# Nanobody edits on a streptococcal acyl carrier protein

The target is acyl carrier protein from Streptococcus, a small protein that carries growing fatty acyl chains between enzymes; the chain used here may be one domain of it. The binder is a nanobody of 122 residues.

Target, acyl carrier protein: MNIETRLLKLLSKNGFQITLDNLDYPLDFDSLRYMELLILIEEEFGFDLHESDFVELYTFKDLFEFVITEYEKNR
Binder, starting design: QVQLQESGGGSVQPGGSLTLSCAASGYTENIKASGWFRQAPGKENEGVAAILISDGIATYADSVKGRFTISRDNAKDTVYLRMNSLKPEDTAIYYCASVVLFPGSTVAEQYWGQGTQVTVSS

Modelled complex:
């Protein structure tokens, strides 16, 4: 299963209503929901993430690109 | 499974201070983040502050920055909200919430306390 599919399933299971067709939607959450997102990604993909890594991420597309890039680094 | 109990609410005059506590029990090792939310009468629930349990990194709503401080005491499984320079618009029921992720799970769970009333009035 590729990284995009894994990330979509993770987000869908946790109530984020995102598909490959609407990745332009903004990352606009309260602080706890945003922390939940960080926690879920760290646990699924095994990255060490800091809040600062997400400073330049504005949309889900930005998030997907970031996760794919980080996964490639940590192979 | 995880239970959260808030305490420390009450009535104060404008400019006053209060500290809220959120004590957790049950599976507390799996709590990854905790936060405070508030709901004023007739208003929607608003996030106030949140903290990552592992390293203590905190974030705040703009409306409370510089006045409120969230902190944790992992030995007591307790999260605090220190509220200074309180204003009438801070009047609300304050709720604690926690994000729990069990080992091997891909679904995070949120648990909520029952709320504690904070009233700021002259």
């Amino acid at each position: 299963m590729n990284i995009e599919t894994r990330l979509l399933k993770l987000l869908s299971k946790n109530g984020f209503q995102i598909t490959l067709d609407n990745l332009d939607y903004p990352l606009d959450f309260d602080s706890l929901r945003y922390m939940e997102l960080l926690i879920l990604i760290e646990e699924e993909f095994g990255f060490d993430l800091h809040e600062s890594d997400f400073v330049e991420l504005y949309t889900f597309k930005d998030l997907f690109e970031f996760v794919i890039t980080e996964y490639e680094k940590n192979r | 499974q995880v239970q959260l109990q808030e305490s420390g609410g009450g009535s104060v005059q404008p400019g006053g201070s209060l500290t809220l506590s959120c004590a957790a029990s049950g599976y507390t090792e799996n709590i990854k983040a905790s936060g405070w939310f508030r709901q004023a009468p007739g208003k929607e629930n608003e996030g106030v502050a949140a903290i990552l349990i592992s390293d203590g990194i905190a974030t705040y709503a703009d409306s409370v920055k510089g006045r409120f401080t969230i902190s944790r005491d992992n030995a007591k499984d307790t999260v605090y909200l220190r509220m200074n320079s309180l204003k009438p618009e801070d009047t609300a029921i304050y709720y604690c919430a926690s994000v729990v992720l069990f080992p091997g799970s891909t679904v995070a769970e949120q648990y909520w306390g029952q709320g504690t009333q904070v009233t700021v009035s002259s």

Structures and effects alike are computed, not measured: every effect below rests on how a structure prediction model scores the interface. Whether any of these designs binds in reality is unknown. Binder residues are numbered sequentially along the chain, not by an antibody scheme.

## The site

The nanobody sits on a helical face of the target. In the middle is a greasy strip: Leu32, Met35, Ile39 and Leu40. Around it lie acidic residues, among them Glu36, Glu43 and Glu51, with Lys13 and Asn14 at one edge.

All three binder loops take part in the starting model. In CDR1, Lys32 lies against target Ile39 and Ala33 against Met35. In CDR2, Ala50 and Leu52 cover the strip, Ile57 reaches Glu51, and Thr59 hydrogen-bonds to Ser31. In CDR3, Val99 and Leu101 add greasy contacts, while Thr106, Ala108 and Gln110 hydrogen-bond to Lys13, Asn14 and Glu36. Framework Phe37 rests on Asp30 and Leu32.

Each variant below is built on the running best, which at first is the starting design.

## p.Gly35Ile, p.Ala97Asp and p.Val107Ile

Three binder positions change together. Gly35 in CDR1 and Ala97 in CDR3 each make slight contact with target Leu32, and Val107 in CDR3 grazes Lys13 and Asn14. The edits add bulk at 35 and 107 and a negative charge at 97.

The triple edit in the binder, when compared with the running best, produces much looser predicted binding, so the starting design stays in place. The model gives no trustworthy placement for the new side chains. Bulk at the glycine or a charge beside a leucine could each be costly, but the trio cannot be separated.

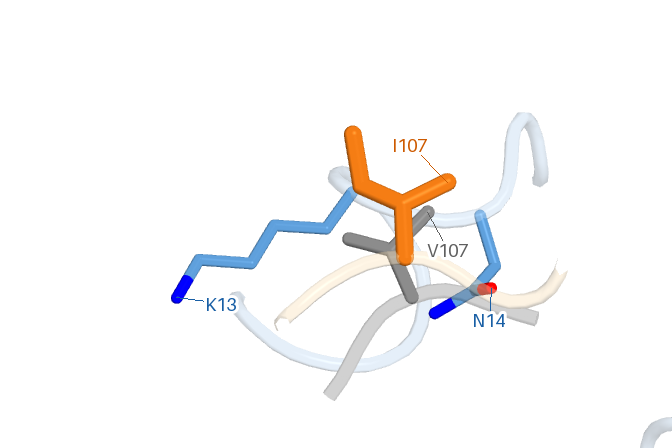
p.Val107Ile laid onto the earlier design's pose, near target Lys13 and Asn14; old side chain gray, new one orange, target residues blue. In every panel, a dashed line is a polar contact in that particular model; the description keeps to bonds found in a majority of the models.

## p.Gly35Arg

Gly35 is edited alone this time. It has no side chain and only brushes target Leu32. Arginine brings a long, positively charged one, with acidic Asp30 and Glu36 in the neighborhood.

With p.Gly35Arg, this binder is predicted to grip the target far worse, and the edit is dropped. No reliable pose emerges, so any new contacts are unknown. Size is the likely problem: a long side chain replaces none at all, and the nearby acids do not appear to compensate.

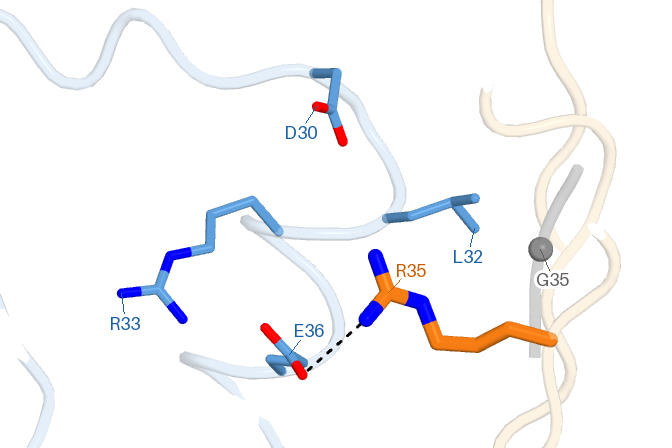
p.Gly35Arg, with target Asp30, Leu32, Arg33 and Glu36.

## p.Lys32Val

Lys32 in CDR1 lies along target Ile39, presumably through the greasy part of its side chain. Valine is greasy too, but shorter and uncharged.

Applied to the running best, p.Lys32Val plainly disfavors binding in the prediction, and lysine is kept. The variant's interface is not modelled with confidence. Valine probably gives up both reach and a positive charge that suits an acidic surface.

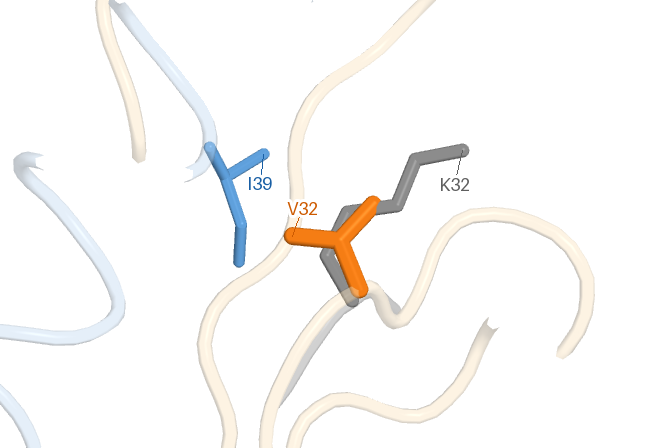
p.Lys32Val, with target Ile39.

## p.Ala33Met

Ala33 in CDR1 sits against target Met35, a small side chain facing a large flexible one. Methionine keeps the greasy character but is much longer.

It seems that the p.Ala33Met variant binds the target much less strongly than the running best, as far as the model can tell. Alanine stays. The new side chain has no dependable placement. Since greasiness is preserved, the added size is the likelier fault.

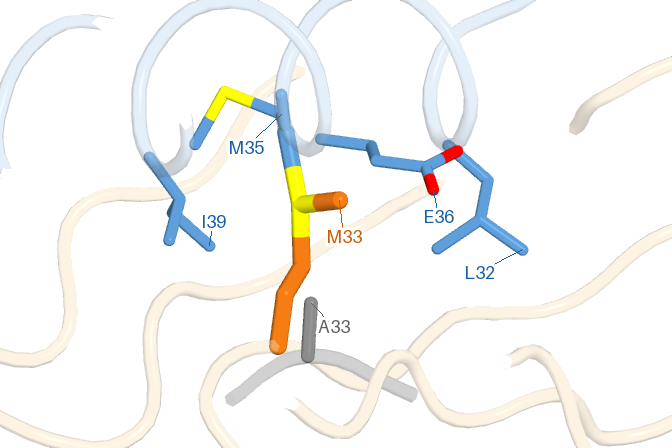
p.Ala33Met, with target Leu32, Met35, Glu36 and Ile39.

## p.Ser34Pro and p.Ile51Val

Ser34 in CDR1 has a marginal contact with target Leu32, and Ile51 in CDR2 has one with Met35. One edit introduces a proline; the other trims a greasy side chain slightly.

The paired edit in the binder, when compared with the running best, produces plainly looser predicted binding and is not carried forward. The contacts cannot be read with confidence. Proline stiffens the backbone, which may disturb CDR1, but the pair does not show which edit is to blame.

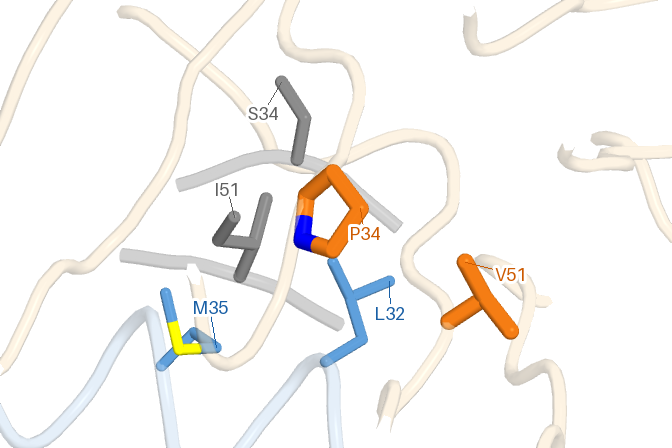
p.Ser34Pro and p.Ile51Val, with target Leu32 and Met35.

## p.Gln110His

Gln110 in CDR3 hydrogen-bonds to target Glu36. Histidine can also hydrogen-bond, and it replaces a flexible amide with an aromatic ring.

With p.Gln110His, this binder is predicted to grip the target better, and the variant becomes the running best. His110 keeps the hydrogen bond to Glu36 and now packs against it as well, while Ala108 loses its contact with target Leu40. The ring's added packing surface is the probable gain.

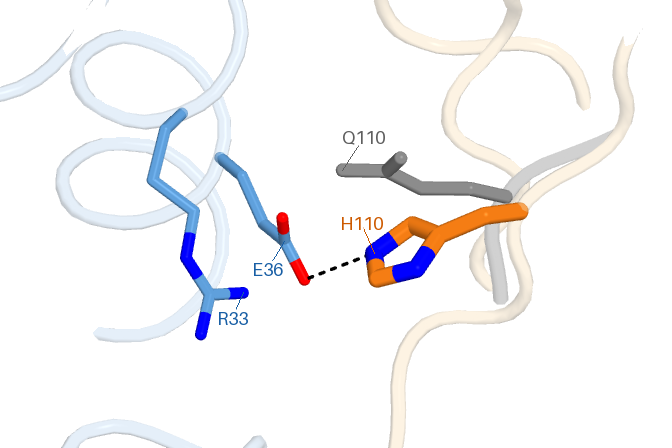
p.Gln110His, with target Arg33 and Glu36.

## p.Ala58Ile

Ala58 in CDR2 lies at the fringe, lightly touching target Met35 and Glu51. Isoleucine offers much more greasy surface.

Applied to the running best, p.Ala58Ile disfavors binding by a plain margin in the prediction, and alanine stays. Ile58 itself still only grazes Met35. Around it, Ile57 gains packing on Met35 and Glu51, Ala33 loses Met35, and binder Asp55 comes close to target Glu42. That meeting of like charges may explain part of the cost.

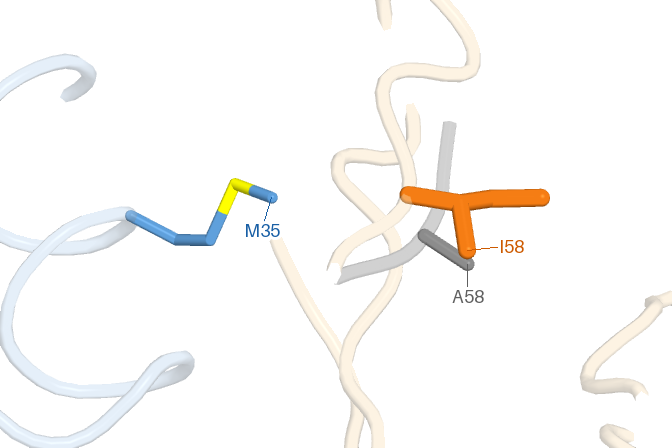
p.Ala58Ile, with target Met35.

## p.Gly35Ile and p.Thr106Ser

Isoleucine returns at Gly35, still a light neighbor of target Leu32. It is now paired with a conservative edit at Thr106 in CDR3, whose backbone hydrogen-bonds to target Asn14.

It seems that the p.Gly35Ile and p.Thr106Ser variant binds the target much less strongly than the running best, by the model's estimate, and neither edit is kept. There is no firm pose to inspect. Bulk at position 35 is the natural suspect, given that arginine alone fares badly there too, but this pair does not prove it.

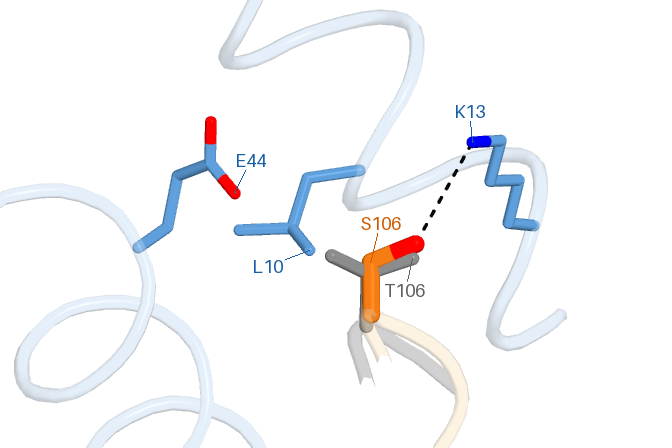
p.Thr106Ser, with target Leu10, Lys13 and Glu44.

## p.Ala33Ile, p.Leu52Asn and p.Val107Gly

Ala33 packs on target Met35, Leu52 on Met35 and Ile39, and Val107 on Lys13. The edits enlarge the first, make the second polar and strip the third of its side chain.

The triple edit in the binder, when compared with the running best, produces far looser predicted binding, and the running best stands. The new contacts cannot be modelled with confidence. Polar asparagine is a poor substitute for leucine over Met35 and Ile39, though any of the three edits could contribute.

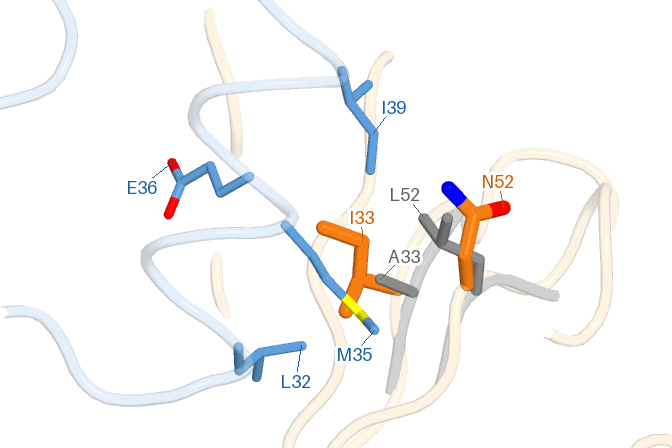
p.Ala33Ile and p.Leu52Asn laid onto the earlier design's pose, with target Leu32, Met35, Glu36 and Ile39.

## p.Ala33Gly, p.Ile51Thr and p.Thr59Ile

Ala33 packs on target Met35, and Ile51 touches it lightly. Thr59 in CDR2 hydrogen-bonds to Ser31 and packs on Met35 and Glu51. Here position 33 shrinks, 51 turns polar and 59 turns greasy.

With these three edits, this binder is predicted to grip the target worse, a plain loss, so none is retained. Gly33 and Thr51 make only light contacts. Ile59 packs on Ser31, Tyr34 and Met35 but loses the hydrogen bond, and Val99 loses Leu32. There are gains too, including a salt bridge from Lys32 to target Glu43, so the contacts do not fully explain the result.

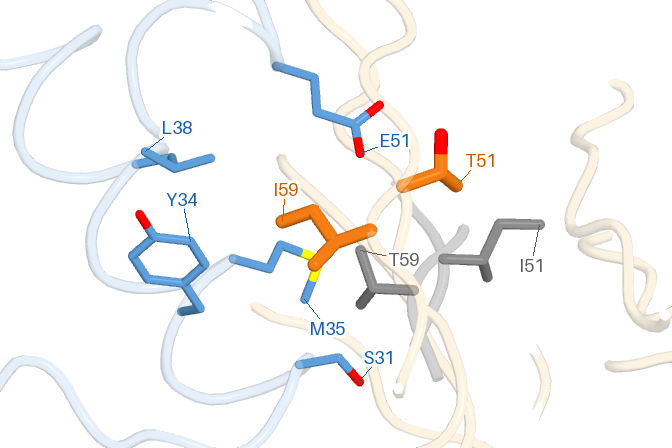
p.Thr59Ile and p.Ile51Thr, with target Ser31, Tyr34, Met35, Leu38 and Glu51.

## p.Ala97Asn

Ala97 in CDR3 makes slight contact with target Leu32. Asparagine is larger and polar, but carries no charge.

Applied to the running best, p.Ala97Asn is close to binding-neutral in the prediction, and the running best is left unchanged. Asn97 now packs on Leu32, while Thr59 loses its packing on Met35. One contact gained against one lost is consistent with so small an effect.

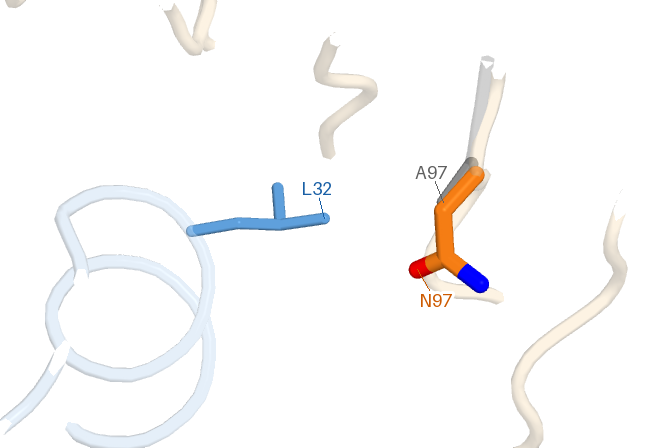
p.Ala97Asn, with target Leu32.

## p.Ser34Phe, p.Ala50Gly and p.Ile57Val

Ser34 barely meets target Leu32. Ala50 in CDR2 packs on Ser31, Leu32 and Met35, and Ile57 lightly touches Met35 and Glu51. The edits add a large aromatic ring at 34 and trim the other two positions.

It seems that the triple variant binds the target less strongly than the running best, a plain difference in the model, and it is set aside. Phe34 gains nothing beyond light contact with Leu32, and Val57 behaves much like isoleucine. Gly50 loses its contact with Leu32 and keeps only weak ones to Ser31 and Met35. The lost packing at 50 may matter, but the edits are not isolated.

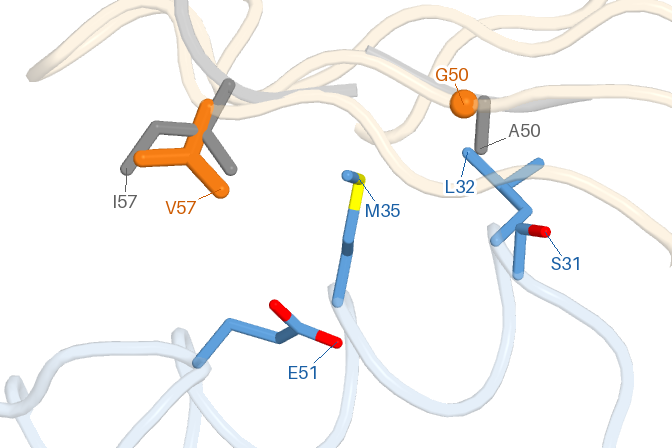
p.Ala50Gly and p.Ile57Val, with target Ser31, Leu32, Met35 and Glu51.

## p.Ile57Lys, p.Val107Ser and p.His110Leu

Ile57 lightly touches target Met35 and Glu51, Val107 packs on Lys13, and His110 both hydrogen-bonds to and packs on Glu36. The edits bring in a positive charge, a small polar group and a purely greasy side chain, respectively.

The triple edit in the binder, when compared with the running best, produces much looser predicted binding, and histidine remains at 110. No pose is reliable enough to describe. Leucine's side chain cannot hydrogen-bond to Glu36, which is a plausible loss, but the other two edits may share the blame.

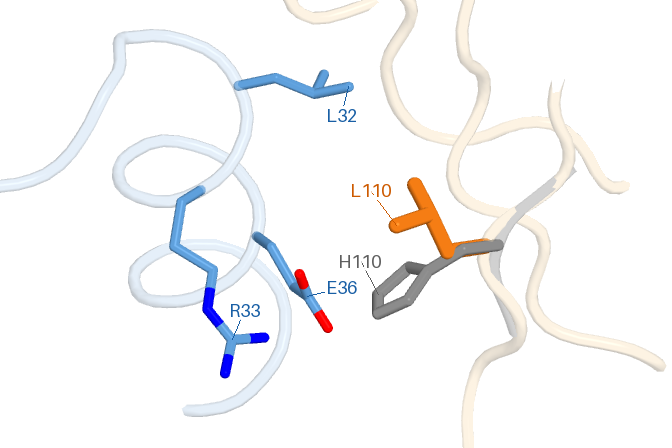
p.His110Leu laid onto the earlier design's pose, with target Leu32, Arg33 and Glu36.

## p.Thr106Gly and p.Ala108Tyr

Thr106 and Ala108 in CDR3 both hydrogen-bond to target Asn14 through their backbones, and Ala108 also packs on Glu36. One edit removes a side chain; the other puts a large aromatic one in place of a methyl group.

With this pair, the binder is predicted to grip the target far worse, and both original residues stay. The altered loop has no trusted placement. Tyrosine may be too large for a spot that alanine fills, and glycine may loosen the loop; the result does not separate them.

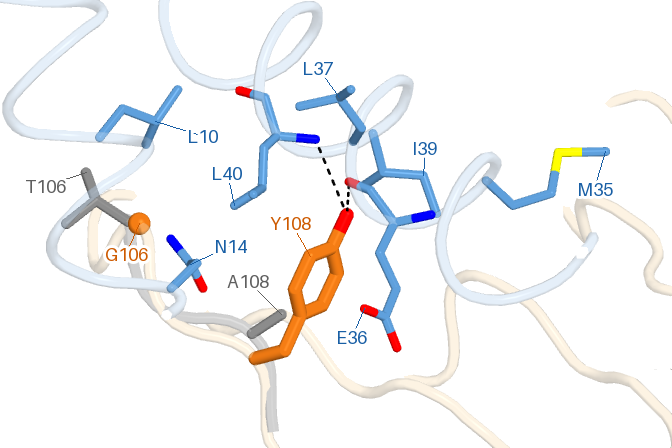
p.Ala108Tyr and p.Thr106Gly, with target Leu10, Asn14, Met35, Glu36, Leu37, Ile39 and Leu40.

## p.Leu52Arg and p.Ala108Ser

Leu52 packs on target Met35 and Ile39. Ala108 hydrogen-bonds to Asn14 through its backbone and packs on Glu36. Arginine brings length and positive charge to CDR2; serine adds a small hydroxyl to CDR3.

Applied to the running best, the two edits together favor binding in the prediction, by a plain margin, and both are carried forward. Arg52 forms a salt bridge with target Glu42, hydrogen-bonds to the backbone of Leu49, and packs on Met35 and Leu38, giving up Ile39. Ser108 keeps the old contacts and adds hydrogen bonds to Asn14 and Glu36. Both changes suit a polar, acidic rim, though their shares are unknown.

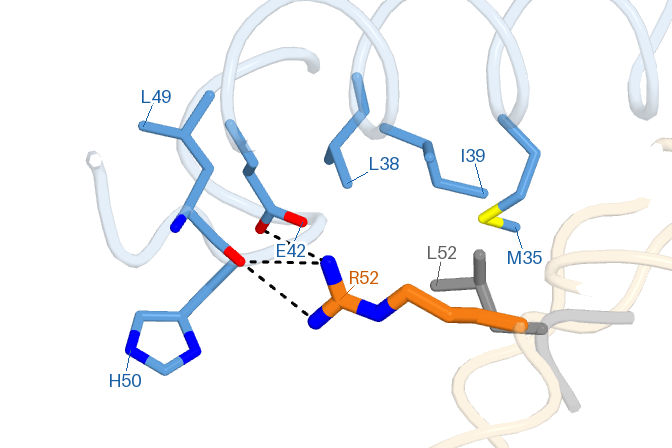
p.Leu52Arg, with target Met35, Leu38, Ile39, Glu42, Leu49 and His50.

## p.Ser34Arg, p.Arg52Leu and p.Ser108Asp

Ser34 is still a light neighbor of target Leu32. Arg52 holds the salt bridge to Glu42 and the hydrogen bond to Leu49's backbone, and Ser108 hydrogen-bonds to Asn14 and Glu36. The edits place arginine at 34, restore leucine at 52 and put a negative charge at 108.

It seems that this triple variant binds the target much less strongly than the running best, according to the model, which leaves Arg52 and Ser108 in place. The new contacts are not resolved. Aspartate near Glu36 would set like charges together, and leucine cannot form the salt bridge, but no single edit can be held responsible.

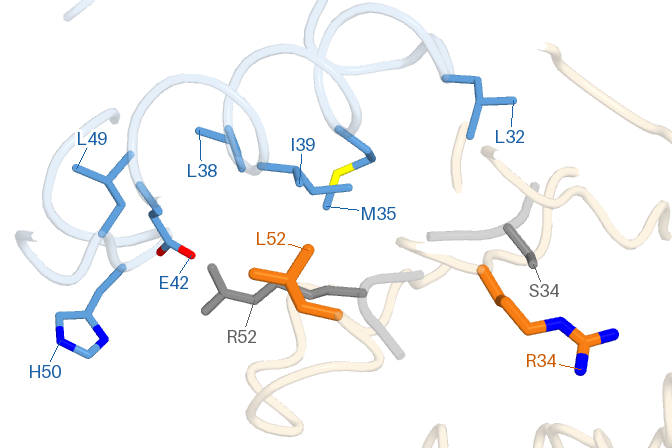
p.Arg52Leu and p.Ser34Arg, with target Leu32, Met35, Leu38, Ile39, Glu42, Leu49 and His50.

## p.Ile57Phe and p.Thr59Gly

Ile57 makes light contact with target Met35 and Glu51, and Thr59 now packs on Glu51. Phenylalanine widens the greasy surface at 57, while glycine removes the side chain at 59.

The paired edit in the binder, when compared with the running best, produces tighter predicted binding, a plain gain, and both edits are kept. Phe57 packs properly on Met35 and Glu51. Gly59 only grazes Ser31 and Met35, and Arg52 loses its packing on Met35. The broader aromatic surface probably helps, perhaps with room made by glycine, but the pair is untested apart.

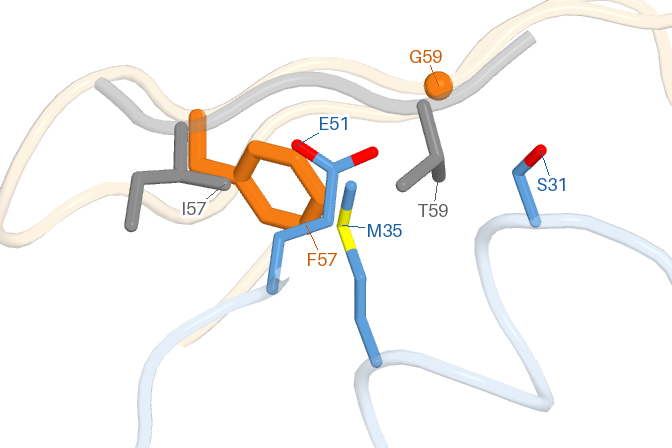
p.Ile57Phe and p.Thr59Gly, with target Ser31, Met35 and Glu51.

## p.Phe57Ala and p.Thr106Ser

Phe57 packs on target Met35 and Glu51, and Thr106 hydrogen-bonds to Asn14 through its backbone. Alanine removes the ring; serine keeps the hydroxyl in a smaller side chain.

With this pair, the binder is predicted to grip the target about the same, so the running best is not replaced. Ala57 still packs on Glu51 but loses Met35, which Ala33 picks up. Ser106 keeps the backbone bond and adds a hydrogen bond to Lys13. These gains may offset the lost ring.

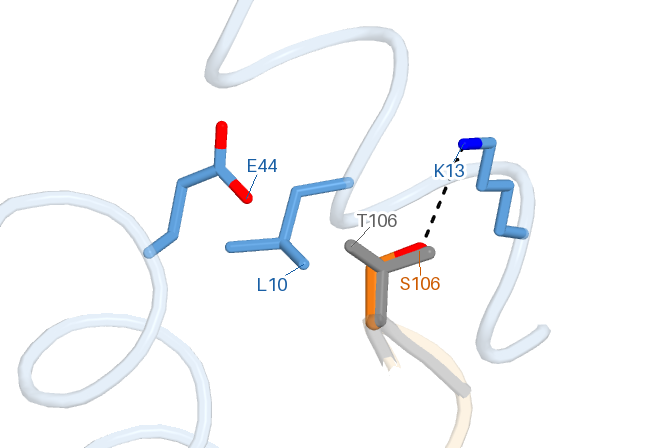
p.Thr106Ser, with target Leu10, Lys13 and Glu44.

## p.Asp55Asn, p.Phe57Tyr and p.His110Trp

Asp55 in CDR2 has no steady contact with the target. Phe57 packs on Met35 and Glu51, and His110 hydrogen-bonds to and packs on Glu36. The edits remove a negative charge, add a hydroxyl to one ring and replace another with a larger one.

Applied to the running best, the three edits together favor binding in the prediction, again by a plain margin, and all are adopted. Trp110 keeps the hydrogen bond to Glu36 and packs on Leu32, Arg33 and Glu36. Tyr57 moves to His50 and Glu51, Asn55 grazes the same two residues, and Arg52 adds a salt bridge to Glu51. Trp110's wider surface is a likely contributor, but the edits are not separated.

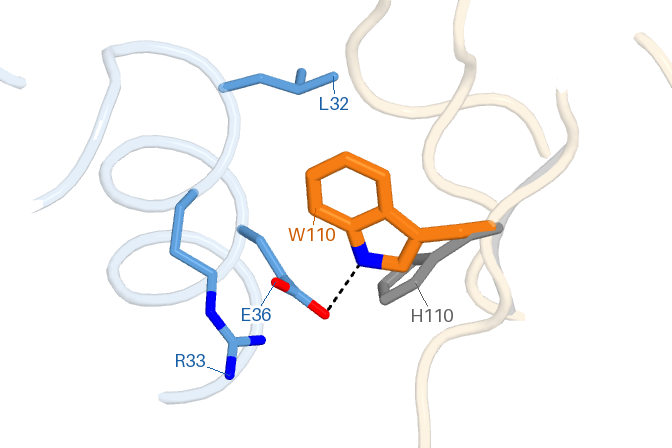
p.His110Trp, with target Leu32, Arg33 and Glu36.

## The final design

This last variant is the best overall. It differs from the starting design by p.Leu52Arg, p.Asp55Asn, p.Ile57Tyr, p.Thr59Gly, p.Ala108Ser and p.Gln110Trp. It is predicted to bind far more strongly than the start, with a confidently modelled interface.

Binder, final design: QVQLQESGGGSVQPGGSLTLSCAASGYTENIKASGWFRQAPGKENEGVAAIRISNGYAGYADSVKGRFTISRDNAKDTVYLRMNSLKPEDTAIYYCASVVLFPGSTVSEWYWGQGTQVTVSS

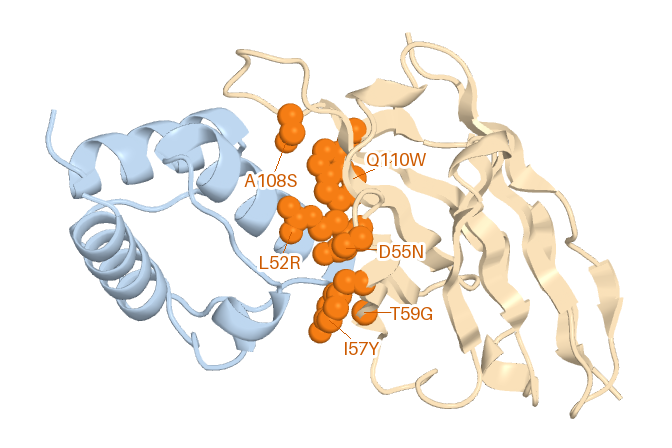
The whole final complex, target pale blue and binder pale orange, with the side chains that differ from the start as orange spheres.

## What this target wants from a binder

The predictions favor a compact greasy core ringed by polar and charged contacts. In the core, small alanines at 33 and 50 fit against target Leu32 and Met35, with Val99 and Leu101 alongside. Methionine at 33 is costly by itself, and variants with isoleucine or glycine there also lose, though in company. Gly35 is best left alone: arginine fails singly, and isoleucine fails in both combinations that carry it.

Around the core, positive charge answers the target's acids. Lys32 outperforms valine, and Arg52 can reach Glu42 and Glu51. Every variant that puts asparagine or leucine in place of the running best's residue at 52 loses, always with other edits present.

Position 110 favors a ring that can both hydrogen-bond to Glu36 and pack. Histidine improves on glutamine in isolation, and tryptophan appears in the best design. Position 108 favors something small, with serine the best supported; tyrosine and aspartate appear only in losing combinations. At 57, aromatic residues accompany both gains made there, yet alanine holds level when paired with serine at 106, so a ring looks useful but not essential.

What to avoid, on these predictions, is bulk at 33 and 35, and probably added negative charge facing Glu36 or Glu42. The edits at 55, 59 and 108 still need testing one at a time.